The binder covers a mostly helical surface of a bacterial GIY-YIG domain-containing protein, taking in some strand and loop as well. Nonpolar and aromatic side chains lie there among lysines and arginines.

Target sequence: MYHLYILKCADGTLYTGITVDLKRRMMEHNSSARGAKYTRGRRPVTLVFSKKFRTRSAASVAESRIKKLSRREKLAVVKKYGSMDLK

Starting minibinder, 91 residues: QSEEEVEKLIEKVMEYVKDYGVDEEELRKDLKEYYEEAIANDPEFYFLLFAFALKRKGVKVDKEIVRLLYKIFIGEENEEEIEEYEKLLNQ

Predicted structure:
């Protein structure tokens, strides 16, 4: 399973990524040198959206489409789906 | 069903966007790709992504086009949901 995710950073910006292990990746973003350069300077980061995909190809296509969205458009997606996987 | 029904709805979308100066061949291919991923995964997610993609191309995303896309991706019309999506897409 591949997880497409969006993080809200401490400065209010959004970060989009893919991982096979969402729990480990969140820990890395918040506390490890293995986190992304972008998020290390903007900690803490909060998971605000995630979606599972069977294949890396499907996750990568979806990631590309999400990254083309403006911040407002990403927030609209988060608003619609932000509570589905957090329960 | 009904690939025939979906193709007819796609043609209505193409008629709607005809005067916006979009690349019709490219847009038709895009819409079919989004639709194929929607039926394999999450219809509402891909509906929203495509609607935003139209908006980025300069297409006015009004209730008429929202209804067409809703029928393609989600199916049976729900007027309340269509109105909510139009608001979301135009806020």
């Amino acid at each position: 399973m591949y997880h497409l995710y969006i993080l809200k950073c401490a400065d209010g910006t959004l970060y989009t990524g893919i991982t096979v292990d969402l729990k480990r990746r969140m820990m890395e973003h918040n506390s490890s040198a293995r986190g992304a350069k972008y998020t290390r300077g903007r900690r803490p980061v909060t998971l605000v959206f995630s979606k599972k995909f069977r294949t890396r190809s499907a996750a990568s296509v979806a990631e590309s489409r999400i990254k083309k969205l403006s911040r407002r458009e990403k927030l609209a997606v988060v608003k619609k789906y932000g509570s589905m996987d957090l329960k | 069903q009904s690939e025939e029904e979906v193709e007819k709805l796609i043609e209505k979308v193409m008629e709607y966007v005809k005067d916006y100066g979009v690349d019709e061949e490219e847009l038709r291919k895009d819409l079919k790709e989004y639709y194929e991923e929607a039926i394999a995964n999450d219809p509402e997610f891909y509906f929203l992504l495509f609607a935003f993609a139209l908006k980025r191309k300069g297409v006015k995303v009004d209730k008429e086009i929202v209804r067409l896309l809703y029928k393609i991706f989600i199916g049976e019309e729900n007027e309340e949901e269509i109105e909510e999506y139009e608001k979301l897409l135009n806020q």

The complexes described here are computer models, and the binding outcomes drawn from them are predictions, not measurements. Each mutant adds substitutions to the binder of the best design so far and is compared with that design.

## Mutant 1

What happens to binding with Phe45Asp?

Predicted binding decreases. Phe45, on binder helix 3, nestles among target Phe49, Lys51, Ile66, Val77 and Tyr81. With aspartate, no reliable complex emerges, probably because a small, charged group suits this largely nonpolar pocket poorly.

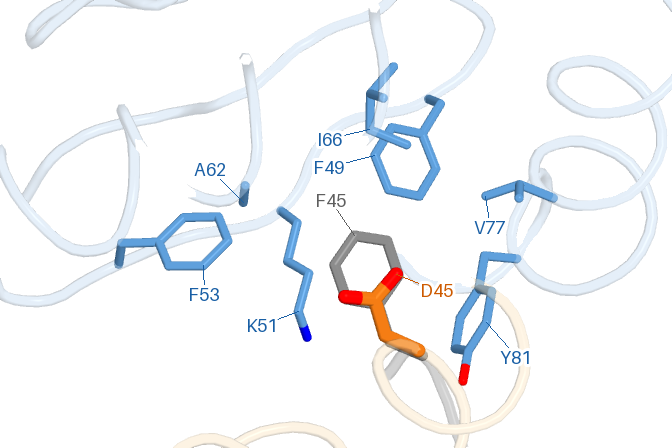
Phe45Asp overlaid on the earlier pose, with the old side chain gray, the new one orange, and target residues including Phe49, Ile66 and Tyr81 blue. In every panel, a dashed line is a polar contact in that particular model; the text follows the consensus of the predictions, so the two can differ.

## Mutant 2

Does Tyr34Asn improve complementarity with the target?

No, modeled binding worsens. Tyr34, on binder helix 2, rests against target Arg65, and the mutant's placement is uncertain. Asparagine likely cannot replace the broad face that a ring offers arginine.

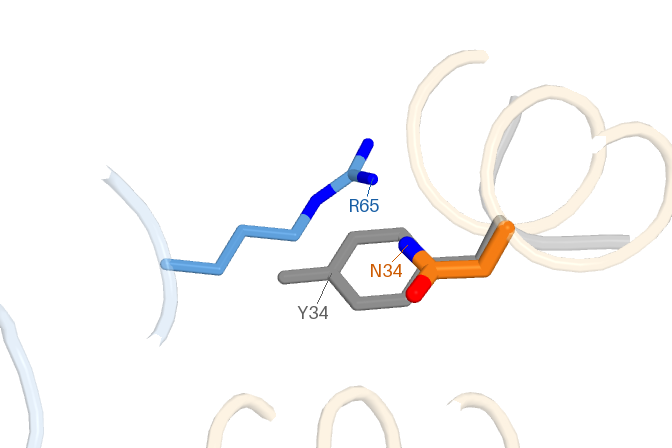
Tyr34Asn with target Arg65.

## Mutant 3

Would you expect Phe52Tyr with Asn78Asp to destabilize the complex?

Yes, it is predicted to be less stable, with no dependable pose. Phe52, on binder helix 3, touches target Leu69, Glu73 and Ala76, while the binder's loop residue Asn78 makes no lasting contact. Burying a hydroxyl may be costly, though neither substitution is tested alone.

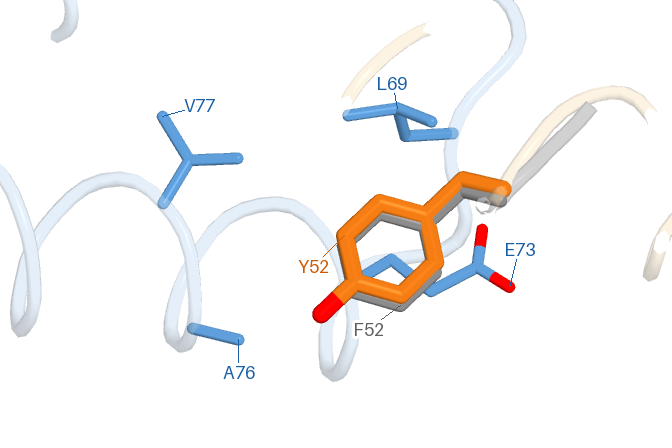
Phe52Tyr with target Leu69, Glu73, Ala76 and Val77.

## Mutant 4

Is binding diminished in the Ala51Ser mutant?

No, computed binding is enhanced, and Ala51Ser is carried forward. Neither side chain at this helix 3 position steadily touches the target, so the contacts do not explain the gain.

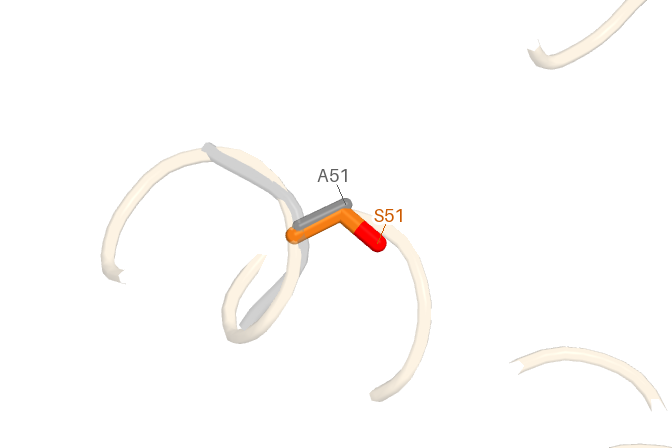
Ala51Ser, with no target residue near enough to draw.

## Mutant 5

Will Asp19Glu with Phe45Glu let the binder engage more strongly?

No, it is predicted to engage far less strongly, and cannot be placed reliably. Asp19, on binder helix 1, has no steady target partner. The likelier cause is again a carboxylate replacing the ring that meets target Phe49 and Ile66.

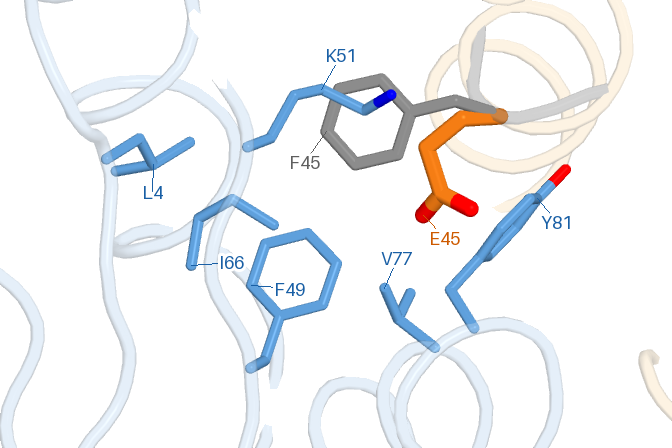
Phe45Glu overlaid on the earlier pose, with target Phe49, Lys51, Ile66 and Tyr81.

## Mutant 6

Does Asp30Glu make the binder stick better?

No, predicted binding stays roughly where it was, and the substitution is not kept. Asp30, on binder helix 2, only grazes target Arg65, and glutamate finds no lasting contact, so little seems to be at stake.

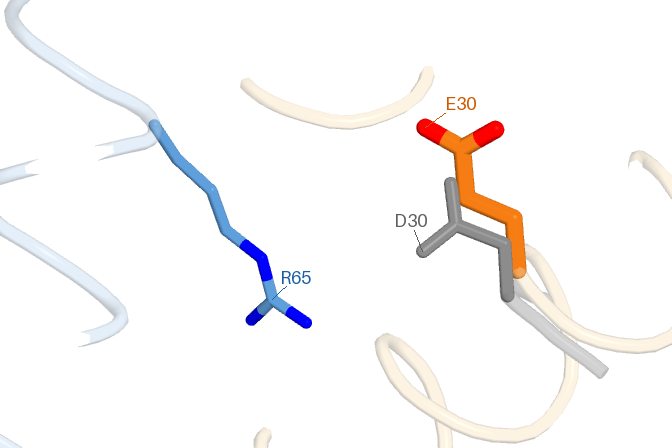
Asp30Glu with target Arg65.

## Mutant 7

How does binding respond to Glu37Arg?

It decreases in the model. Glu37, on binder helix 2, forms a salt bridge with target Arg65. The new arginine reaches target Val61 but brings a positive charge close to Arg65, apparently exchanging attraction for repulsion.

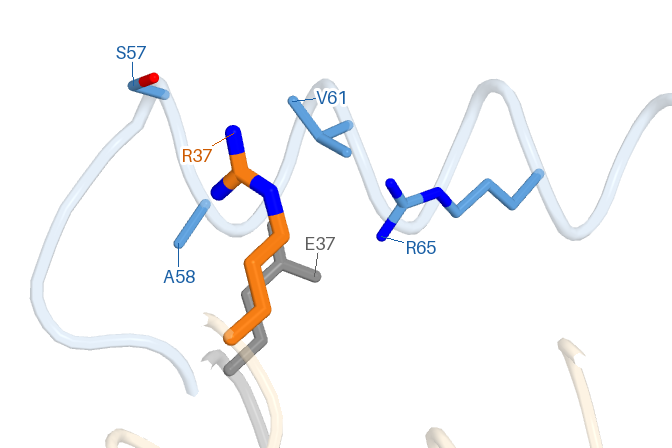
Glu37Arg with target Ser57, Ala58, Val61 and Arg65.

## Mutant 8

Do Glu44Asp and Phe52Met improve the fit at the interface?

No, predicted binding worsens. On binder helix 3, position 44 exchanges its hydrogen bond to target Tyr81 for one involving backbone. Met52 keeps target Leu69 and Glu73 but trades Ala76 for Val77.

Elsewhere, binder Asn41, Leu48 and Gln91 gain target Phe53, Val77 and Lys79 respectively, while binder Phe45 loses Val77. New contacts need not mean a better design, and flexible methionine may fit less snugly than a ring.

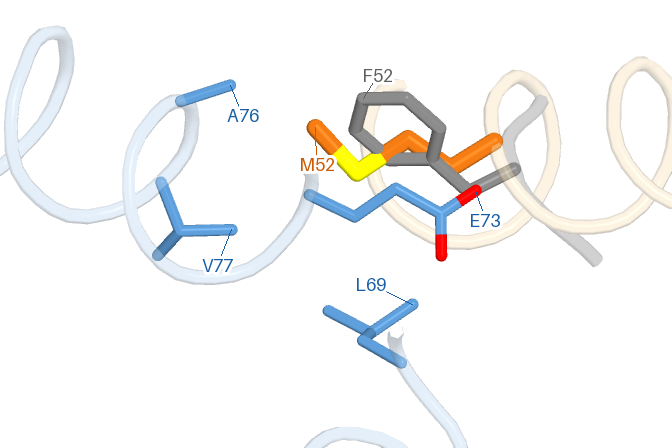
Phe52Met with target Leu69, Glu73, Ala76 and Val77.

## Mutant 9

Are Tyr34Glu, Tyr46Trp and Phe52Ser likely to destabilize the complex?

Yes, a large destabilization is predicted, leaving the pose uncertain. The binder loses the rings that meet target Arg65 and Leu69, while its Tyr46, which skims target Phe53, Ala62 and Arg65 from helix 3, gives way to a bulkier residue. Lost packing and crowding could both contribute.

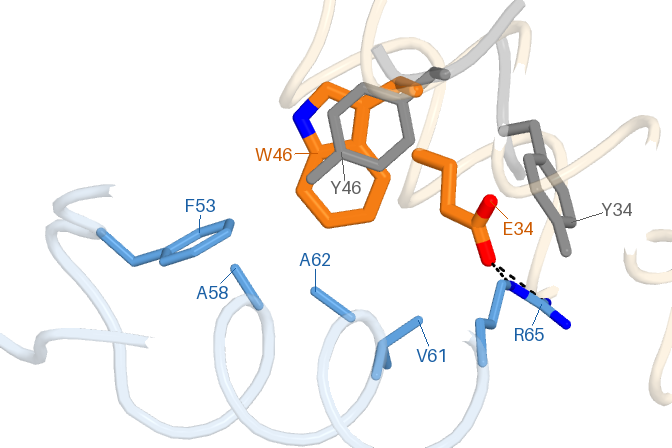
Tyr46Trp and Tyr34Glu with target Phe53, Ala62 and Arg65.

## Mutant 10

Is binding diminished by Phe45Tyr, Leu48Phe and Arg56Leu?

Yes, modeled binding is greatly diminished, with no trustworthy arrangement. All three lie on binder helix 3. Beforehand, Leu48 touches target Lys80, and Arg56 hydrogen-bonds to the backbone of target Lys68 and pairs with target Glu73. Leucine's side chain can make neither polar interaction, and a hydroxyl at binder position 45 may also disturb its pocket.

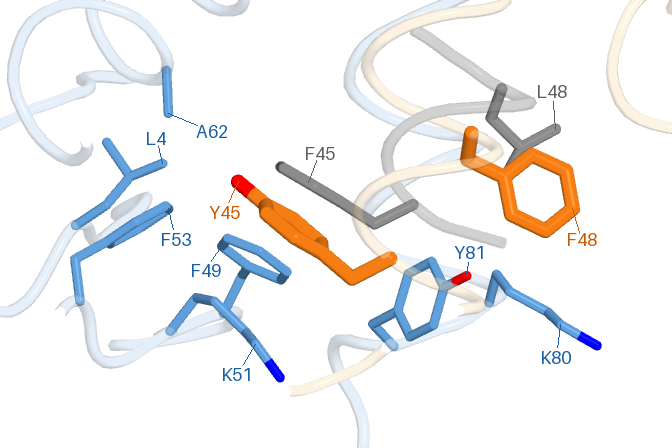
Phe45Tyr and Leu48Phe with target Phe49, Lys51, Lys80 and Tyr81.

## Mutant 11

Will Asp42Gly and Leu89Ile strengthen the binder's hold?

Yes, a stronger hold is predicted, and both join the best design so far. The binder's loop residue 42 gives up a salt bridge with target Lys51 and contact with Tyr81. However, binder Asn41 gains a backbone hydrogen bond to Lys51 and contact with target Phe53, and binder Glu44 gains a backbone hydrogen bond to Tyr81.

Glycine's flexibility may let its neighbors settle. Position 89, on binder helix 5, has no steady contact either way, but could still contribute.

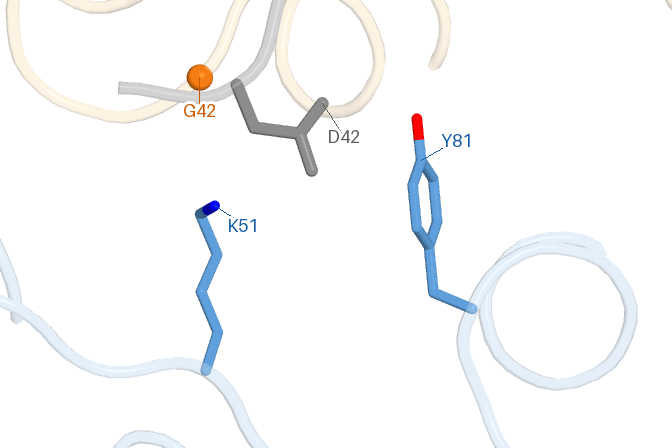
Asp42Gly with target Lys51 and Tyr81.

## Mutant 12

Does the binder stick better with Tyr34Trp, Phe52His and Arg56Val?

No, predicted binding is much worse, and placement is unreliable. The binder loses Tyr34, which hydrogen-bonds to target Arg65, and Arg56, which bonds to the backbone of target Lys68. His52 also offers target Leu69 a more polar ring. Any of these could matter.

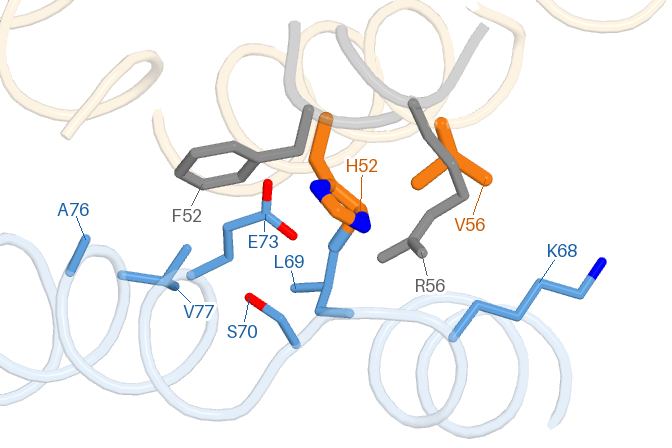
Phe52His and Arg56Val with target Lys68, Leu69, Glu73 and Ala76.

## Mutant 13

What happens when Glu37Asp, Gly42Ile and Tyr85Phe are introduced?

Computed binding falls sharply, with no convincing pose. In the binder, shorter Asp37 may struggle to reach target Arg65, Ile42 may restrict the loop, and position 85, lying against target Lys80 from helix 5, loses its hydroxyl. Their effects cannot be separated.

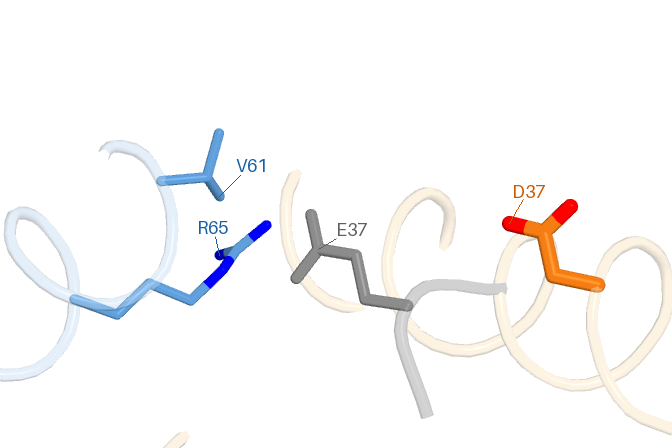
Glu37Asp overlaid on the earlier pose, with target Val61 and Arg65.

## Mutant 14

Do Asp30Glu, Tyr34Asn and Phe45Ser improve complementarity?

No, predicted binding worsens greatly, and the complex is poorly defined. Earlier, Asp30Glu alone changes little and Tyr34Asn alone hurts. Serine probably adds to the damage by vacating the space beside target Phe49, Lys51 and Ile66.

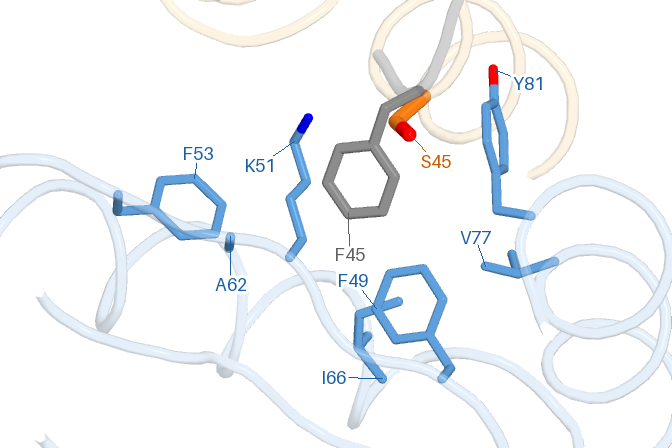
Phe45Ser overlaid on the earlier pose, with target Phe49, Lys51 and Ile66.

## Mutant 15

Would you expect Tyr34Asp, Phe52Ile and Arg56Tyr to destabilize the complex?

Yes, modeled stability drops steeply. Binder Asp34 gains a salt bridge to target Arg65, but binder Glu37 loses its own. Ile52 leaves target Leu69 and picks up Val77 and Lys80, while Tyr56 lies against target Arg72, Glu73 and Ala76 without the bond to Lys68. The rearranged contacts seem a poor substitute for the old ones.

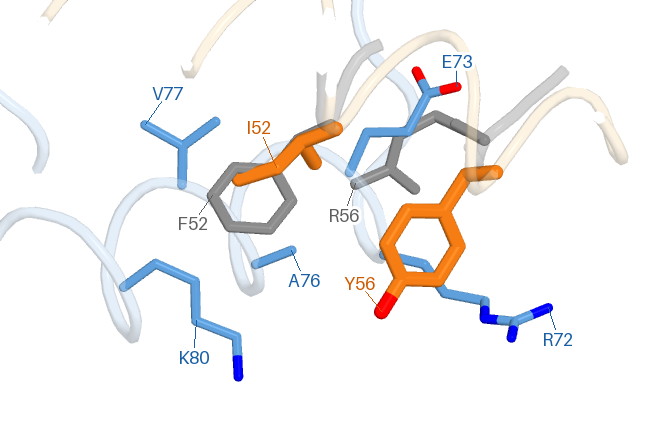
Phe52Ile and Arg56Tyr, with the old binder overlaid on the new pose beside target Arg72, Glu73, Ala76, Val77 and Lys80.

## Mutant 16

Is binding diminished with Met14Ile, Glu36Ala and Ala38Gly?

No, it is predicted to be enhanced, and all three are kept. None of these positions, on binder helices 1 and 2, makes steady target contact before or after, so the contacts leave the improvement unexplained.

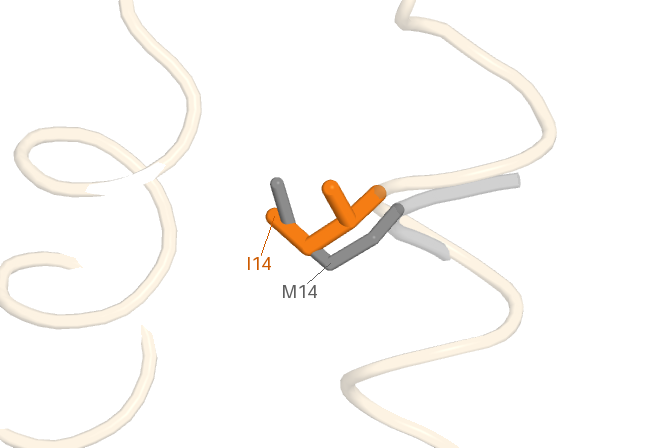
Met14Ile, with no target residue close enough to show.

## Mutant 17

Will Asn41Val, Phe52Leu and Ile74Phe let the binder engage more strongly?

No, far weaker engagement is expected, with an uncertain pose. Binder Asn41 meets target Lys51 and Phe53 from the end of helix 2, where branched valine may fit badly. Leu52 offers target Leu69 less surface than a ring. Ile74, on binder helix 4, has no steady target contact, though an indirect effect is possible.

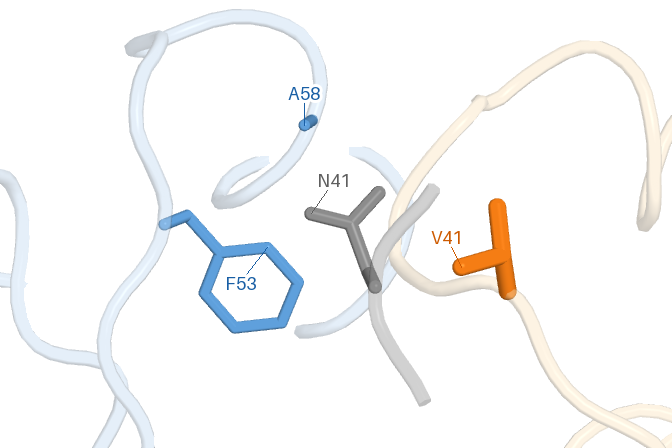
Asn41Val overlaid on the earlier pose, with target Phe53 and Ala58.

## What the target wants

Mutant 16 is the best design overall, with a confidently modeled interface and far better predicted binding than the start. It carries Met14Ile, Glu36Ala, Ala38Gly, Asp42Gly, Ala51Ser and Leu89Ile.

Final sequence: QSEEEVEKLIEKVIEYVKDYGVDEEELRKDLKEYYAEGIANGPEFYFLLFSFALKRKGVKVDKEIVRLLYKIFIGEENEEEIEEYEKLINQ

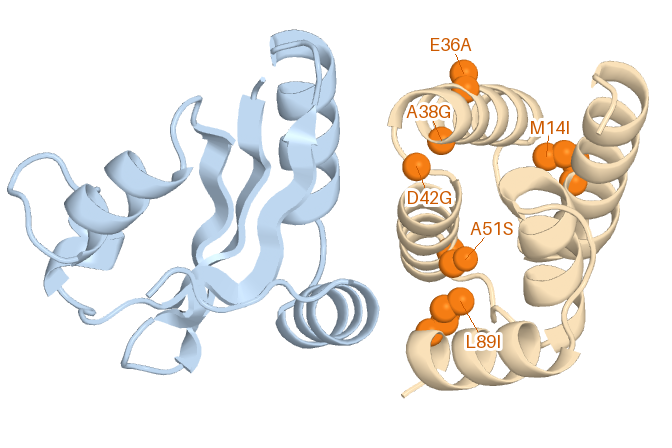
The final complex, with the target pale blue, the binder pale orange and side chains that differ from the start as orange spheres.

The predictions favor two nonpolar rings on binder helix 3: Phe45 against target Phe49, Lys51, Ile66 and Tyr81, and Phe52 against target Leu69, Glu73 and Ala76. Every mutant replacing either fares worse, although Phe52 is never changed alone. Around target Arg65, they favor the binder's aromatic Tyr34 and acidic Glu37.

In the final model, binder Asn41 and Glu44 add backbone hydrogen bonds on either side of the glycine-containing loop, and Arg56 rests on target Lys68. Binder Leu48, Tyr85 and Leu88 supply largely nonpolar surface to the target stretch from Ala76 to Tyr81.

The predictions argue against charged or small side chains at binder position 45, a positive charge at 37, and replacing the rings at 34 and 52. The predicted gains all come from leaving those residues intact while changing the loop or positions without steady target contact.